Nanobody variants against a Desulfovibrionaceae protein

The target is a protein from the bacterial family Desulfovibrionaceae, identified only as NA, and the sequence used may be a single domain of it. The site is mostly helical, with exposed aliphatic side chains, several glutamates and a short loop.

Target sequence: MEISGQLEIGYQDDQGCFHKTFTMRLATLEDIEKAIEAAGIGASTARIRRYEWARTLTQLGSFKDEAITPEMLATLASTEFGILEDAQETLRGKLKAVSNASKNTEC

Starting binder, a 117-residue nanobody (VHH): EVQLVESGGGLVQPGGSLTLSCAASGFTLDIPFEAWYRQAPGKKRELVAYIKLSGSAKYMKSVKGRFTISRDNAKNSVYLQMNSLRAEDTAVYYCAAFNLRSAKWYWGQGTLVTVSS

Predicted complex (target, then binder):
């Protein structure tokens, strides 16, 4: 399951174009572990989130999957952090609701 | 809040051994990473070792083969077994834990290890 959203300012590429649309999936425990290792053990919350989102953003403008890097996300305006956090929280809520609605199919 | 308390530091001769302990208390759910850092006088804090919930561990090059990190999830504790100690291992050692819920690292107050003749 994914959620789509829109950044306020977006990522400006080397051609000067702004990329505002994004698609995000929910992070797995492996995504979190890999992000922490890549960000550095003991890194700040902001740095860890950036590495996590580089793994969980499936689309940012015309960029897809592994083309979305922590270095690209480091250039975003600081206000975009809240937009990405809100998208992640909304996605978590939607998946929780789907899981609860499927309780007759639990194993 | 997670609270971390280190113990086991002290004075030891070169070639000796020490076991450091770190007890976690408070809200300790969802701690996928625990680590030991050290800081020698006038140097930056450096990662010594870390361990995942699975028990998989990684070490800095200078301590690999001499130090062993382990965790006891039932006791909410992590240990650092330090063998073949050298003068350059002298530092304050800090325990750290990552809490998944807060997305934040928590740190202990440190325990001093002195390796001297």
């Amino acid at each position: 399951m994914e959620i789509s959203g829109q950044l306020e300012i977006g990522y400006q590429d080397d051609q000067g174009c702004f990329h505002k649309t994004f698609t995000m999936r929910l992070a797995t425990l492996e995504d979190i572990e890999k992000a922490i290792e890549a960000a550095g053990i003991g890194a700040s919350t902001a740095r860890i989130r950036r590495y996590e989102w580089a793994r969980t953003l499936t689309q940012l403008g015309s960029f897809k999957d592994e083309a979305i890097t922590p270095e690209m996300l480091a250039t975003l305006a600081s206000t975009e952090f809240g937009i990405l956090e809100d998208a992640q929280e909304t996605l978590r809520g939607k998946l929780k609701a789907v899981s609860n609605a499927s309780k007759n199919t639990e194993c | 809040e997670v609270q971390l308390v280190e113990s086991g530091g002290g004075l030891v001769q070169p070639g000796g051994s020490l076991t450091l302990s770190c007890a976690a208390s408070g809200f300790t759910l969802d701690i996928p990473f625990e680590a030991w850092y050290r800081q020698a006088p006038g140097k930056k804090r450096e990662l010594v070792a870390y361990i995942k919930l699975s028990g998989s561990a990684k070490y800095m090059k200078s301590v690999k083969g001499r130090f062993t990190i382990s965790r006891d999830n039932a006791k909410n504790s992590v240990y650092l077994q330090m063998n073949s100690l050298r003068a350059e291992d002298t530092a304050v050692y800090y325990c750290a834990a990552f809490n998944l819920r807060s997305a934040k690292w928590y740190w202990g107050q440190g325990t001093l290890v002195t390796v001297s003749s």

All structures and all changes in binding described here come from calculation, not experiment. Residues are numbered sequentially along each chain, without an antibody numbering scheme. Each mutant is made from, and compared with, the best design so far, called the parent.

1. Lys52Tyr replaces a CDR2 lysine that forms a salt bridge with target Glu37. The mutant underperforms in silico and is set aside. It has no reliably modelled pose, but the loss of a positive charge beside the glutamate is a plausible cause.

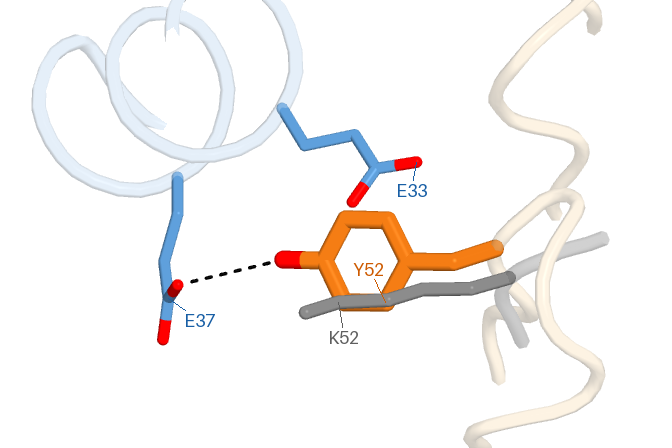
Lys52Tyr beside target Glu33 and Glu37, with the old side chain gray, the new one orange and target residues blue. Dashes in these pictures mark polar contacts in a single prediction; the text counts only contacts that most of the models share.

2. Phe33Ile alters a CDR1 residue that lies against target Glu33, Ile36, Glu37 and Ile41. Predicted affinity is about the same, and the parent stays. Isoleucine keeps only the two isoleucine contacts, while binder Trp105 gains contact with target Ile48 and a hydrogen bond to the backbone of target Ala43. These gains may offset the loss of the ring.

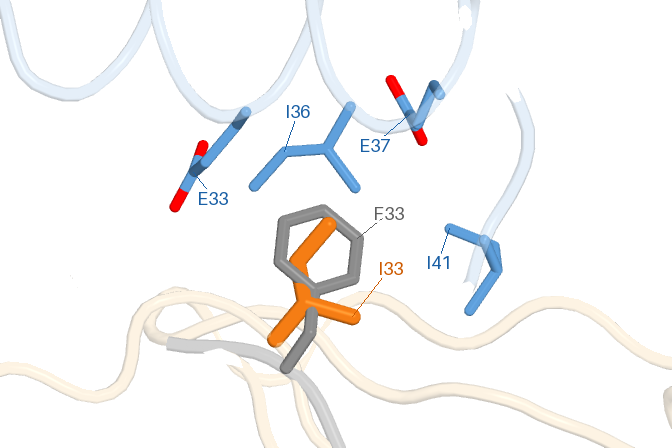
Phe33Ile with target Glu33, Ile36, Glu37 and Ile41.

3. Phe98Trp/Ala103Gln changes two CDR3 residues: Phe98 touches target Ile36 and Ile48, and the backbone of Ala103 hydrogen-bonds to target Thr45. The calculation has no clear preference, so neither edit is kept. Trp98 adds contact with Thr45, Gln103 hydrogen-bonds to target Arg49, and binder Trp105 bonds to the backbone of target Ala43. The extra contacts bring no evident benefit, although opposing effects of the two edits could be hidden.

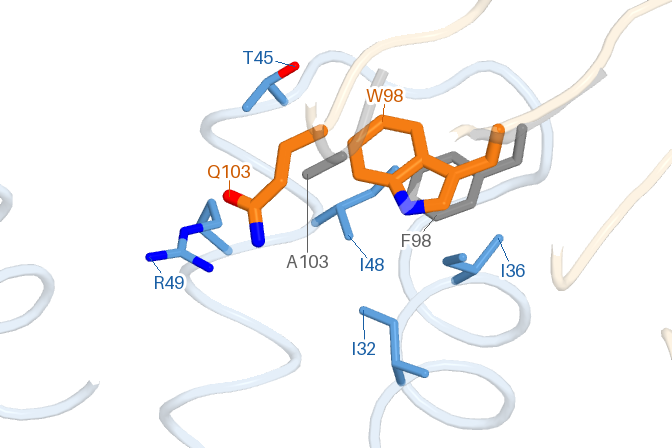
Phe98Trp/Ala103Gln with target Ile32, Ile36, Thr45, Ile48 and Arg49.

4. Ala103Arg acts alone on the alanine whose backbone bonds to target Thr45. Predicted affinity rises, and this mutant becomes the parent. Arginine preserves the backbone bond, lies along target Arg49 and forms a salt bridge with target Glu52. The new ion pair probably outweighs the cost of placing two positive side chains close together.

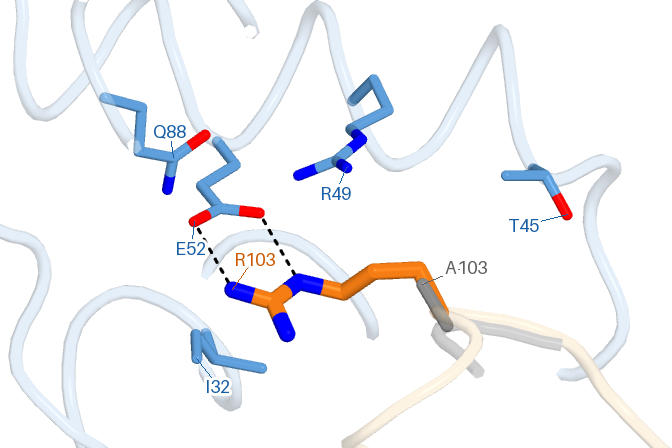
Ala103Arg with target Ile32, Thr45, Arg49, Glu52 and Gln88.

5. Ser102Lys/Trp105Tyr replaces a CDR3 serine that grazes target Thr45 and a tryptophan that covers target Ile36, Ile41 and Gly42. The pair is strongly disfavored by the calculation and is dropped. No dependable pose emerges. The smaller ring may cover the target loop less well, but its effect cannot be separated from that of the lysine.

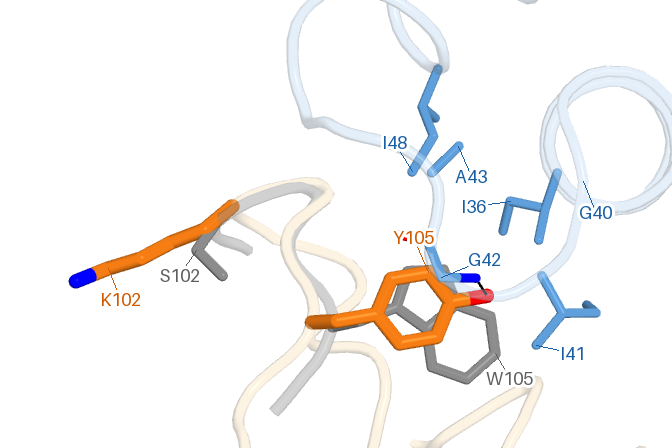
Ser102Lys/Trp105Tyr with target Ile36, Ile48 and the loop from Gly40 to Ala43.

6. Phe33Asn/Leu100Arg removes the ring lying across target Glu33, Ile36, Glu37 and Ile41, along with a CDR3 leucine that meets target Leu29 and Ile32. Predicted affinity falls sharply, leaving the parent in place. The mutant's placement is uncertain. Both edits put polar groups where the parent meets aliphatic side chains, so either or both could be responsible.

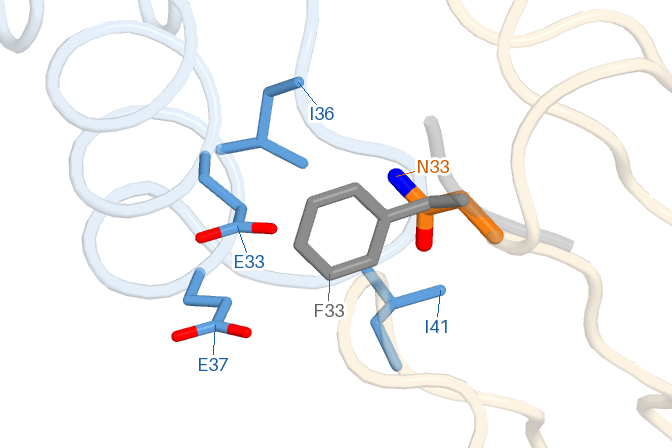
The Phe33Asn edit with target Glu33, Ile36, Glu37 and Ile41.

7. Phe33Met/Tyr50Leu changes the same phenylalanine and a CDR2 tyrosine that hydrogen-bonds to target Glu37 and touches target Ile41. This mutant underperforms by a wide margin in silico and is discarded. Its contacts cannot be assigned with confidence. Leucine cannot supply the tyrosine's hydrogen bond, and losing two neighboring rings may loosen the packing, though neither edit is tested alone.

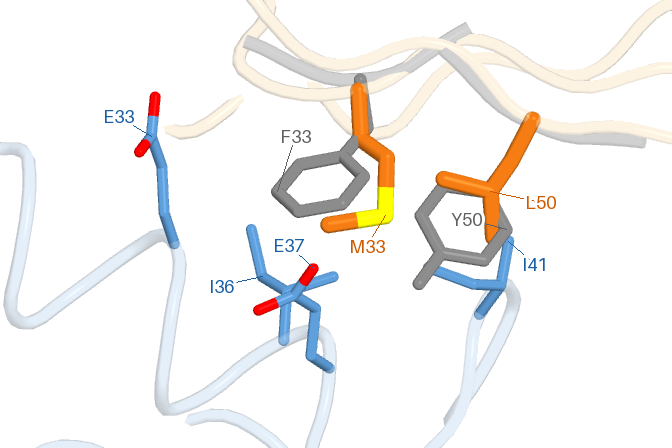
Phe33Met/Tyr50Leu laid onto the parent's pose, with target Glu33, Ile36, Glu37 and Ile41.

8. Trp105Ile is a single edit to the tryptophan over target Ile36, Ile41 and Gly42. The calculation heavily disfavors it, and tryptophan stays. Although no trustworthy pose is available, the result suggests that hydrophobicity alone is insufficient here. A broad, flat indole can lie against the exposed backbone of a glycine-containing loop in a way that a branched side chain cannot.

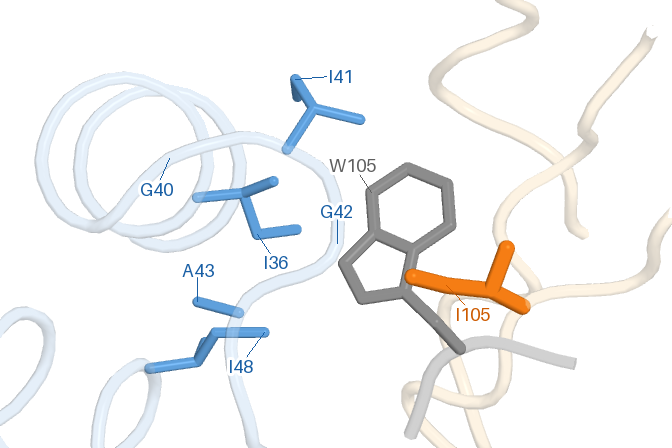
Trp105Ile with target Ile36, Gly40, Ile41, Gly42, Ala43 and Ile48.

9. Phe98Val shortens the CDR3 side chain that contacts target Ile36 and Ile48. Predicted affinity rises greatly, and Val98 joins Arg103 in the parent. Valine itself retains only Ile36, but three other binder residues gain contacts: Pro32 with target Glu33, Arg103 with target Ile48, and Trp105 with target Ala43. A smaller residue probably lets the surrounding loops settle closer to the target, which is consistent with the lack of gain from the tryptophan-containing mutant 3.

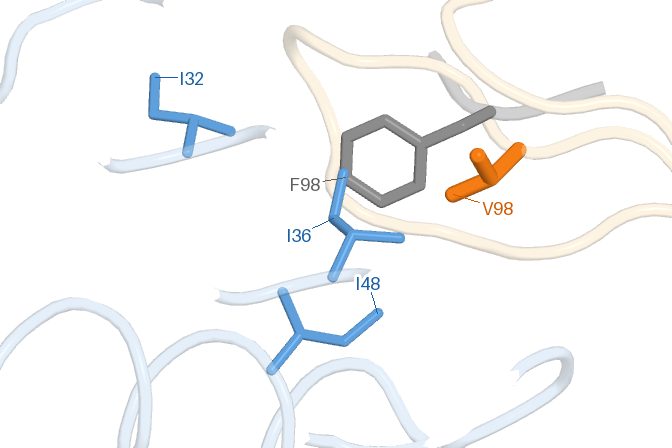
Phe98Val with target Ile32, Ile36 and Ile48.

10. Trp105Arg replaces the indole that now rests on target Ile41, Gly42 and Ala43. A large fall in predicted affinity follows, and the edit is rejected. The model finds no reliable arrangement of the complex. Arginine has a planar end group, but its charge and flexibility are likely a poor match for this uncharged loop.

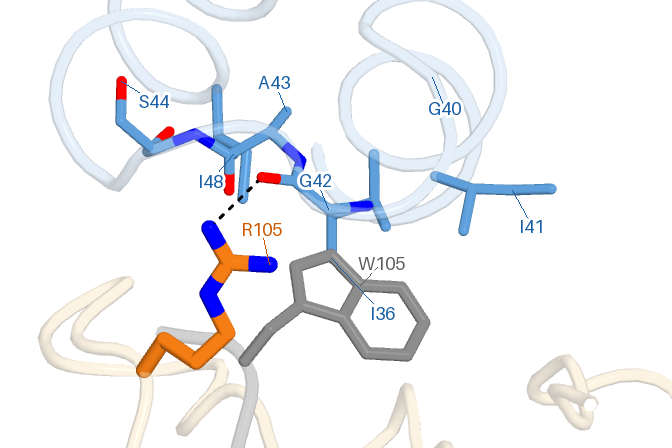
Trp105Arg with target Ile36, Ile48 and the stretch from Gly40 to Ser44.

11. Pro32Leu/Glu34Met alters two CDR1 residues, a proline touching target Glu33 and a glutamate with no persistent target contact. The mutant outperforms the parent in silico, and both edits are carried forward. Leu32 keeps the Glu33 contact and reaches target Leu29, Met34 makes no steady contact, and binder Trp105 loses target Ala43. Added hydrophobic packing by the leucine is a plausible explanation, but an indirect contribution from methionine cannot be excluded.

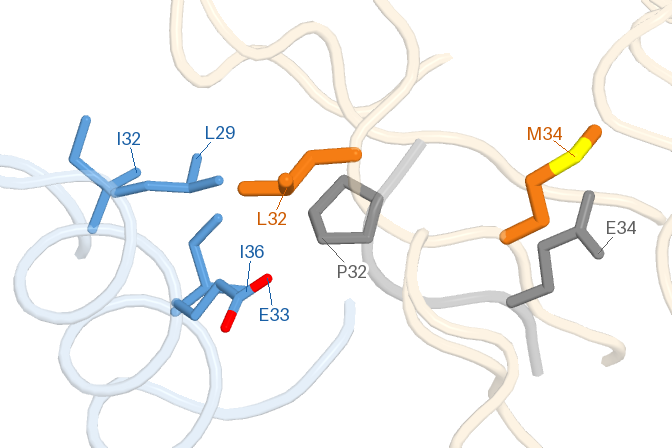
Pro32Leu/Glu34Met with target Leu29, Ile32, Glu33 and Ile36.

12. Leu32Ile/Trp105Ile changes the leucine on target Leu29 and Glu33 and the tryptophan on target Ile36, Ile41 and Gly42. Predicted affinity falls, so the parent is retained. Binder Ile32 adds contacts with target Ile32 and Ile36, whereas Ile105 keeps only Gly42. Binder Tyr37 no longer rests against target Ile41, Val98 leaves target Ile36, and Arg103 loses its backbone bond to target Thr45. Given mutant 8, removal of the tryptophan is the likelier cause.

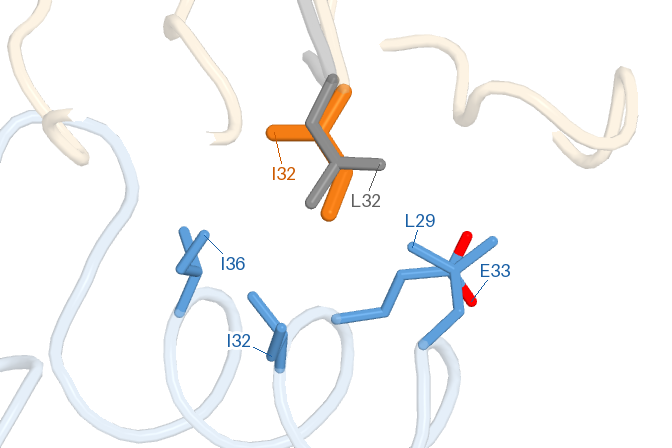
The Leu32Ile edit with target Leu29, Ile32, Glu33 and Ile36.

13. Leu100Val trims the CDR3 residue that meets target Leu29 and Ile32. Mutant and parent perform alike in silico, and leucine is kept. Valine holds Ile32 but gives up Leu29, while binder Arg103 picks up contact with target Arg49. The position appears to tolerate a shorter aliphatic side chain, perhaps because binder Leu32 also covers target Leu29.

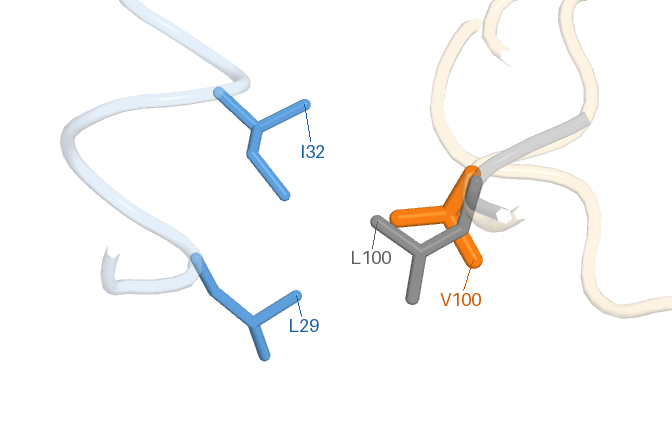
Leu100Val with target Leu29 and Ile32.

14. Val98Thr swaps a methyl group for a hydroxyl in the residue touching target Ile36. The edit is disfavored by the calculation and is not adopted. Threonine still contacts Ile36, but binder Leu32 loses target Glu33. Because valine and threonine are similar in shape, the penalty probably comes from placing a polar group against a nonpolar surface.

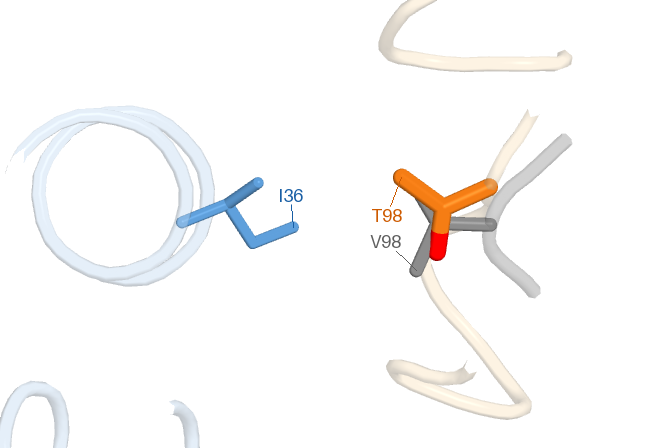
Val98Thr with target Ile36.

15. Thr28Val/Ala57Thr changes one residue in CDR1 and one in CDR2, neither in lasting contact with the target. Predicted affinity is essentially unchanged, and the parent stands. The new side chains also make no steady contact, which likely explains the neutral result.

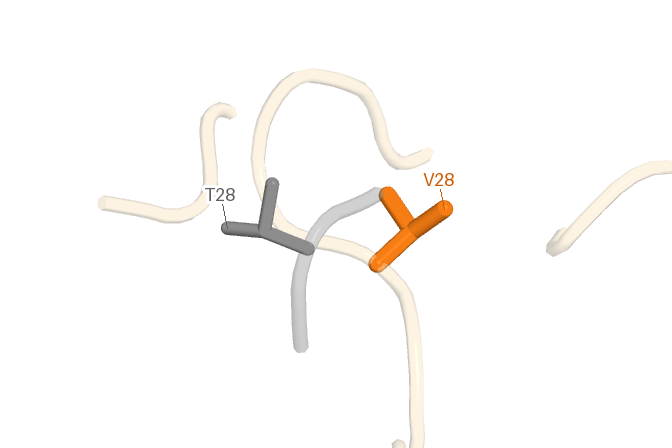
The Thr28Val edit, with the parent laid onto the new pose and no target residue near enough to draw.

16. Ala35Val enlarges a CDR1 residue that only brushes target Ile41. The mutant underperforms in silico, so alanine remains. Valine makes fuller contact with Ile41, and the contacts alone do not explain the decline. One possibility is crowding, since several binder side chains already surround that isoleucine.

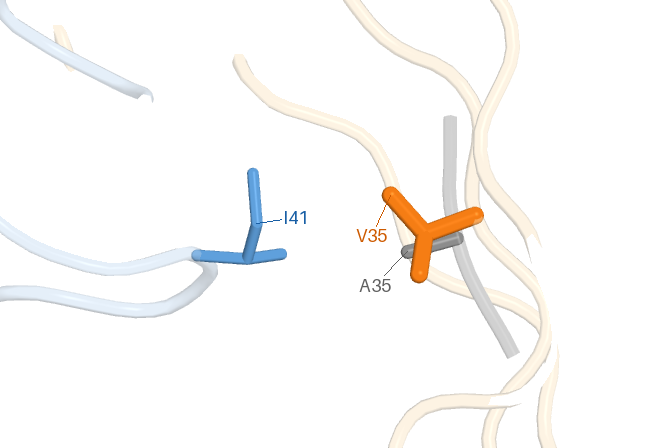
Ala35Val with target Ile41.

17. Ser102Arg replaces a serine in marginal contact with target Thr45 and Arg49. The calculation rates the two designs about equally, and the edit is not carried forward. Arginine only skims Thr45, while binder Trp105 regains target Ala43. This peripheral position seems to accept a long cationic side chain, which points toward Trp105Tyr as the more damaging edit in mutant 5.

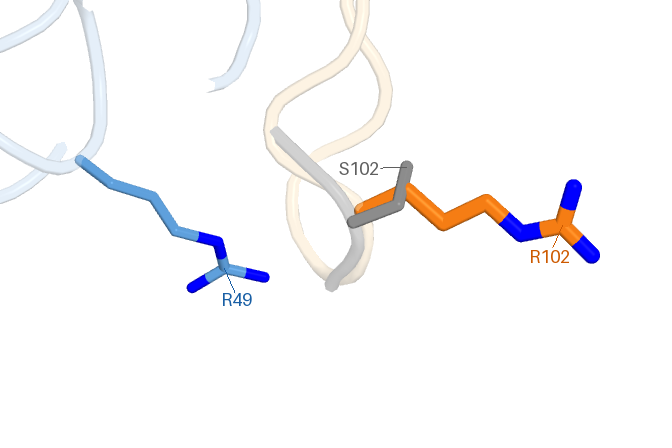
Ser102Arg with target Arg49.

18. Phe33Ser puts a small polar residue in place of the ring spanning target Glu33, Ile36, Glu37 and Ile41. Predicted affinity falls steeply, and phenylalanine is retained. Serine scarcely reaches Glu33, binder Leu32 loses both its target contacts, and Tyr50 loses its hydrogen bond to Glu37. A new salt bridge from binder Lys58 to Glu37 does not compensate, nor do contacts of Leu100 with target Glu33 and Arg103 with target Arg49. Hydrophobic bulk here probably supports the neighboring contacts as well as its own.

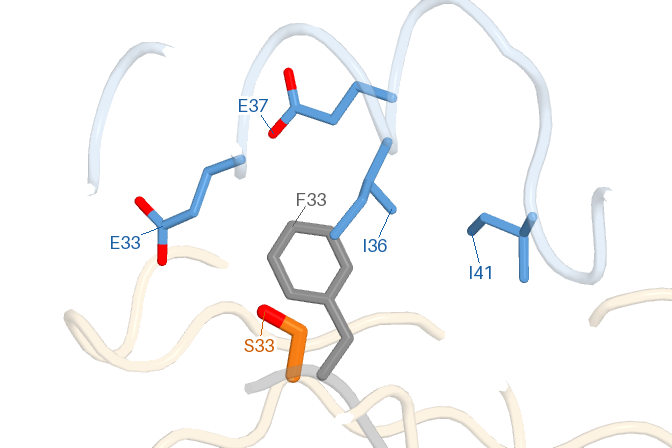
Phe33Ser with target Glu33, Ile36, Glu37 and Ile41.

The best design in the series is mutant 11, which carries Pro32Leu/Glu34Met/Phe98Val/Ala103Arg relative to the start. It far outperforms the starting binder in silico, and its interface is predicted with confidence.

Final sequence: EVQLVESGGGLVQPGGSLTLSCAASGFTLDILFMAWYRQAPGKKRELVAYIKLSGSAKYMKSVKGRFTISRDNAKNSVYLQMNSLRAEDTAVYYCAAVNLRSRKWYWGQGTLVTVSS

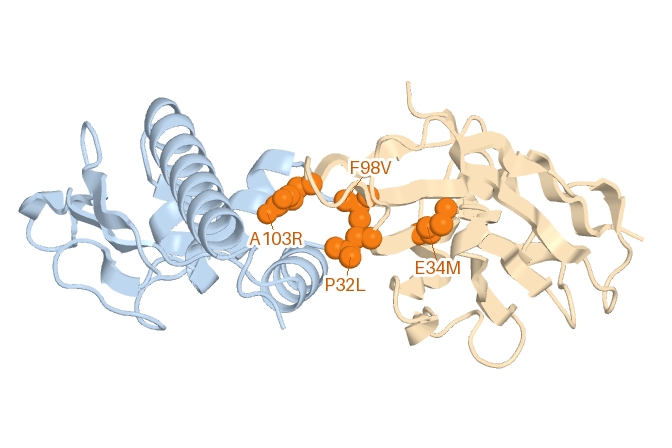
The whole final complex, with the target pale blue, the binder pale orange and the side chains that differ from the start shown as orange spheres.

The predictions favor a binder that encloses target Ile36 and Ile41 with hydrophobic side chains of the appropriate size. Binder position 105 calls for tryptophan over the target loop, as every mutant lacking it is disfavored. Position 33 calls for a sizeable nonpolar residue, with phenylalanine and isoleucine about equal. Position 98 does best with small, nonpolar valine, and position 35 with alanine rather than valine. Framework Tyr37 and Leu47 complete the modelled enclosure of target Ile41, with Tyr37 also bonding to its backbone, although neither is varied.

Around this core, the calculation favors aliphatic residues at binder positions 32 and 100, facing target Leu29 and Ile32, though the benefit of Leu32 is seen only together with Met34. It also favors partners for the target's glutamates: binder Lys52 and Tyr50 for Glu37, and binder Arg103 for Glu52, with the backbone at position 103 bonded to target Thr45. Binder positions 28, 57 and 102 appear to matter little. The predictions argue against polar residues at 33 or 98, excess bulk at 35 or 98, removal of the charge at 52, loss of the rings at 33 and 50 together, and replacement of Trp105.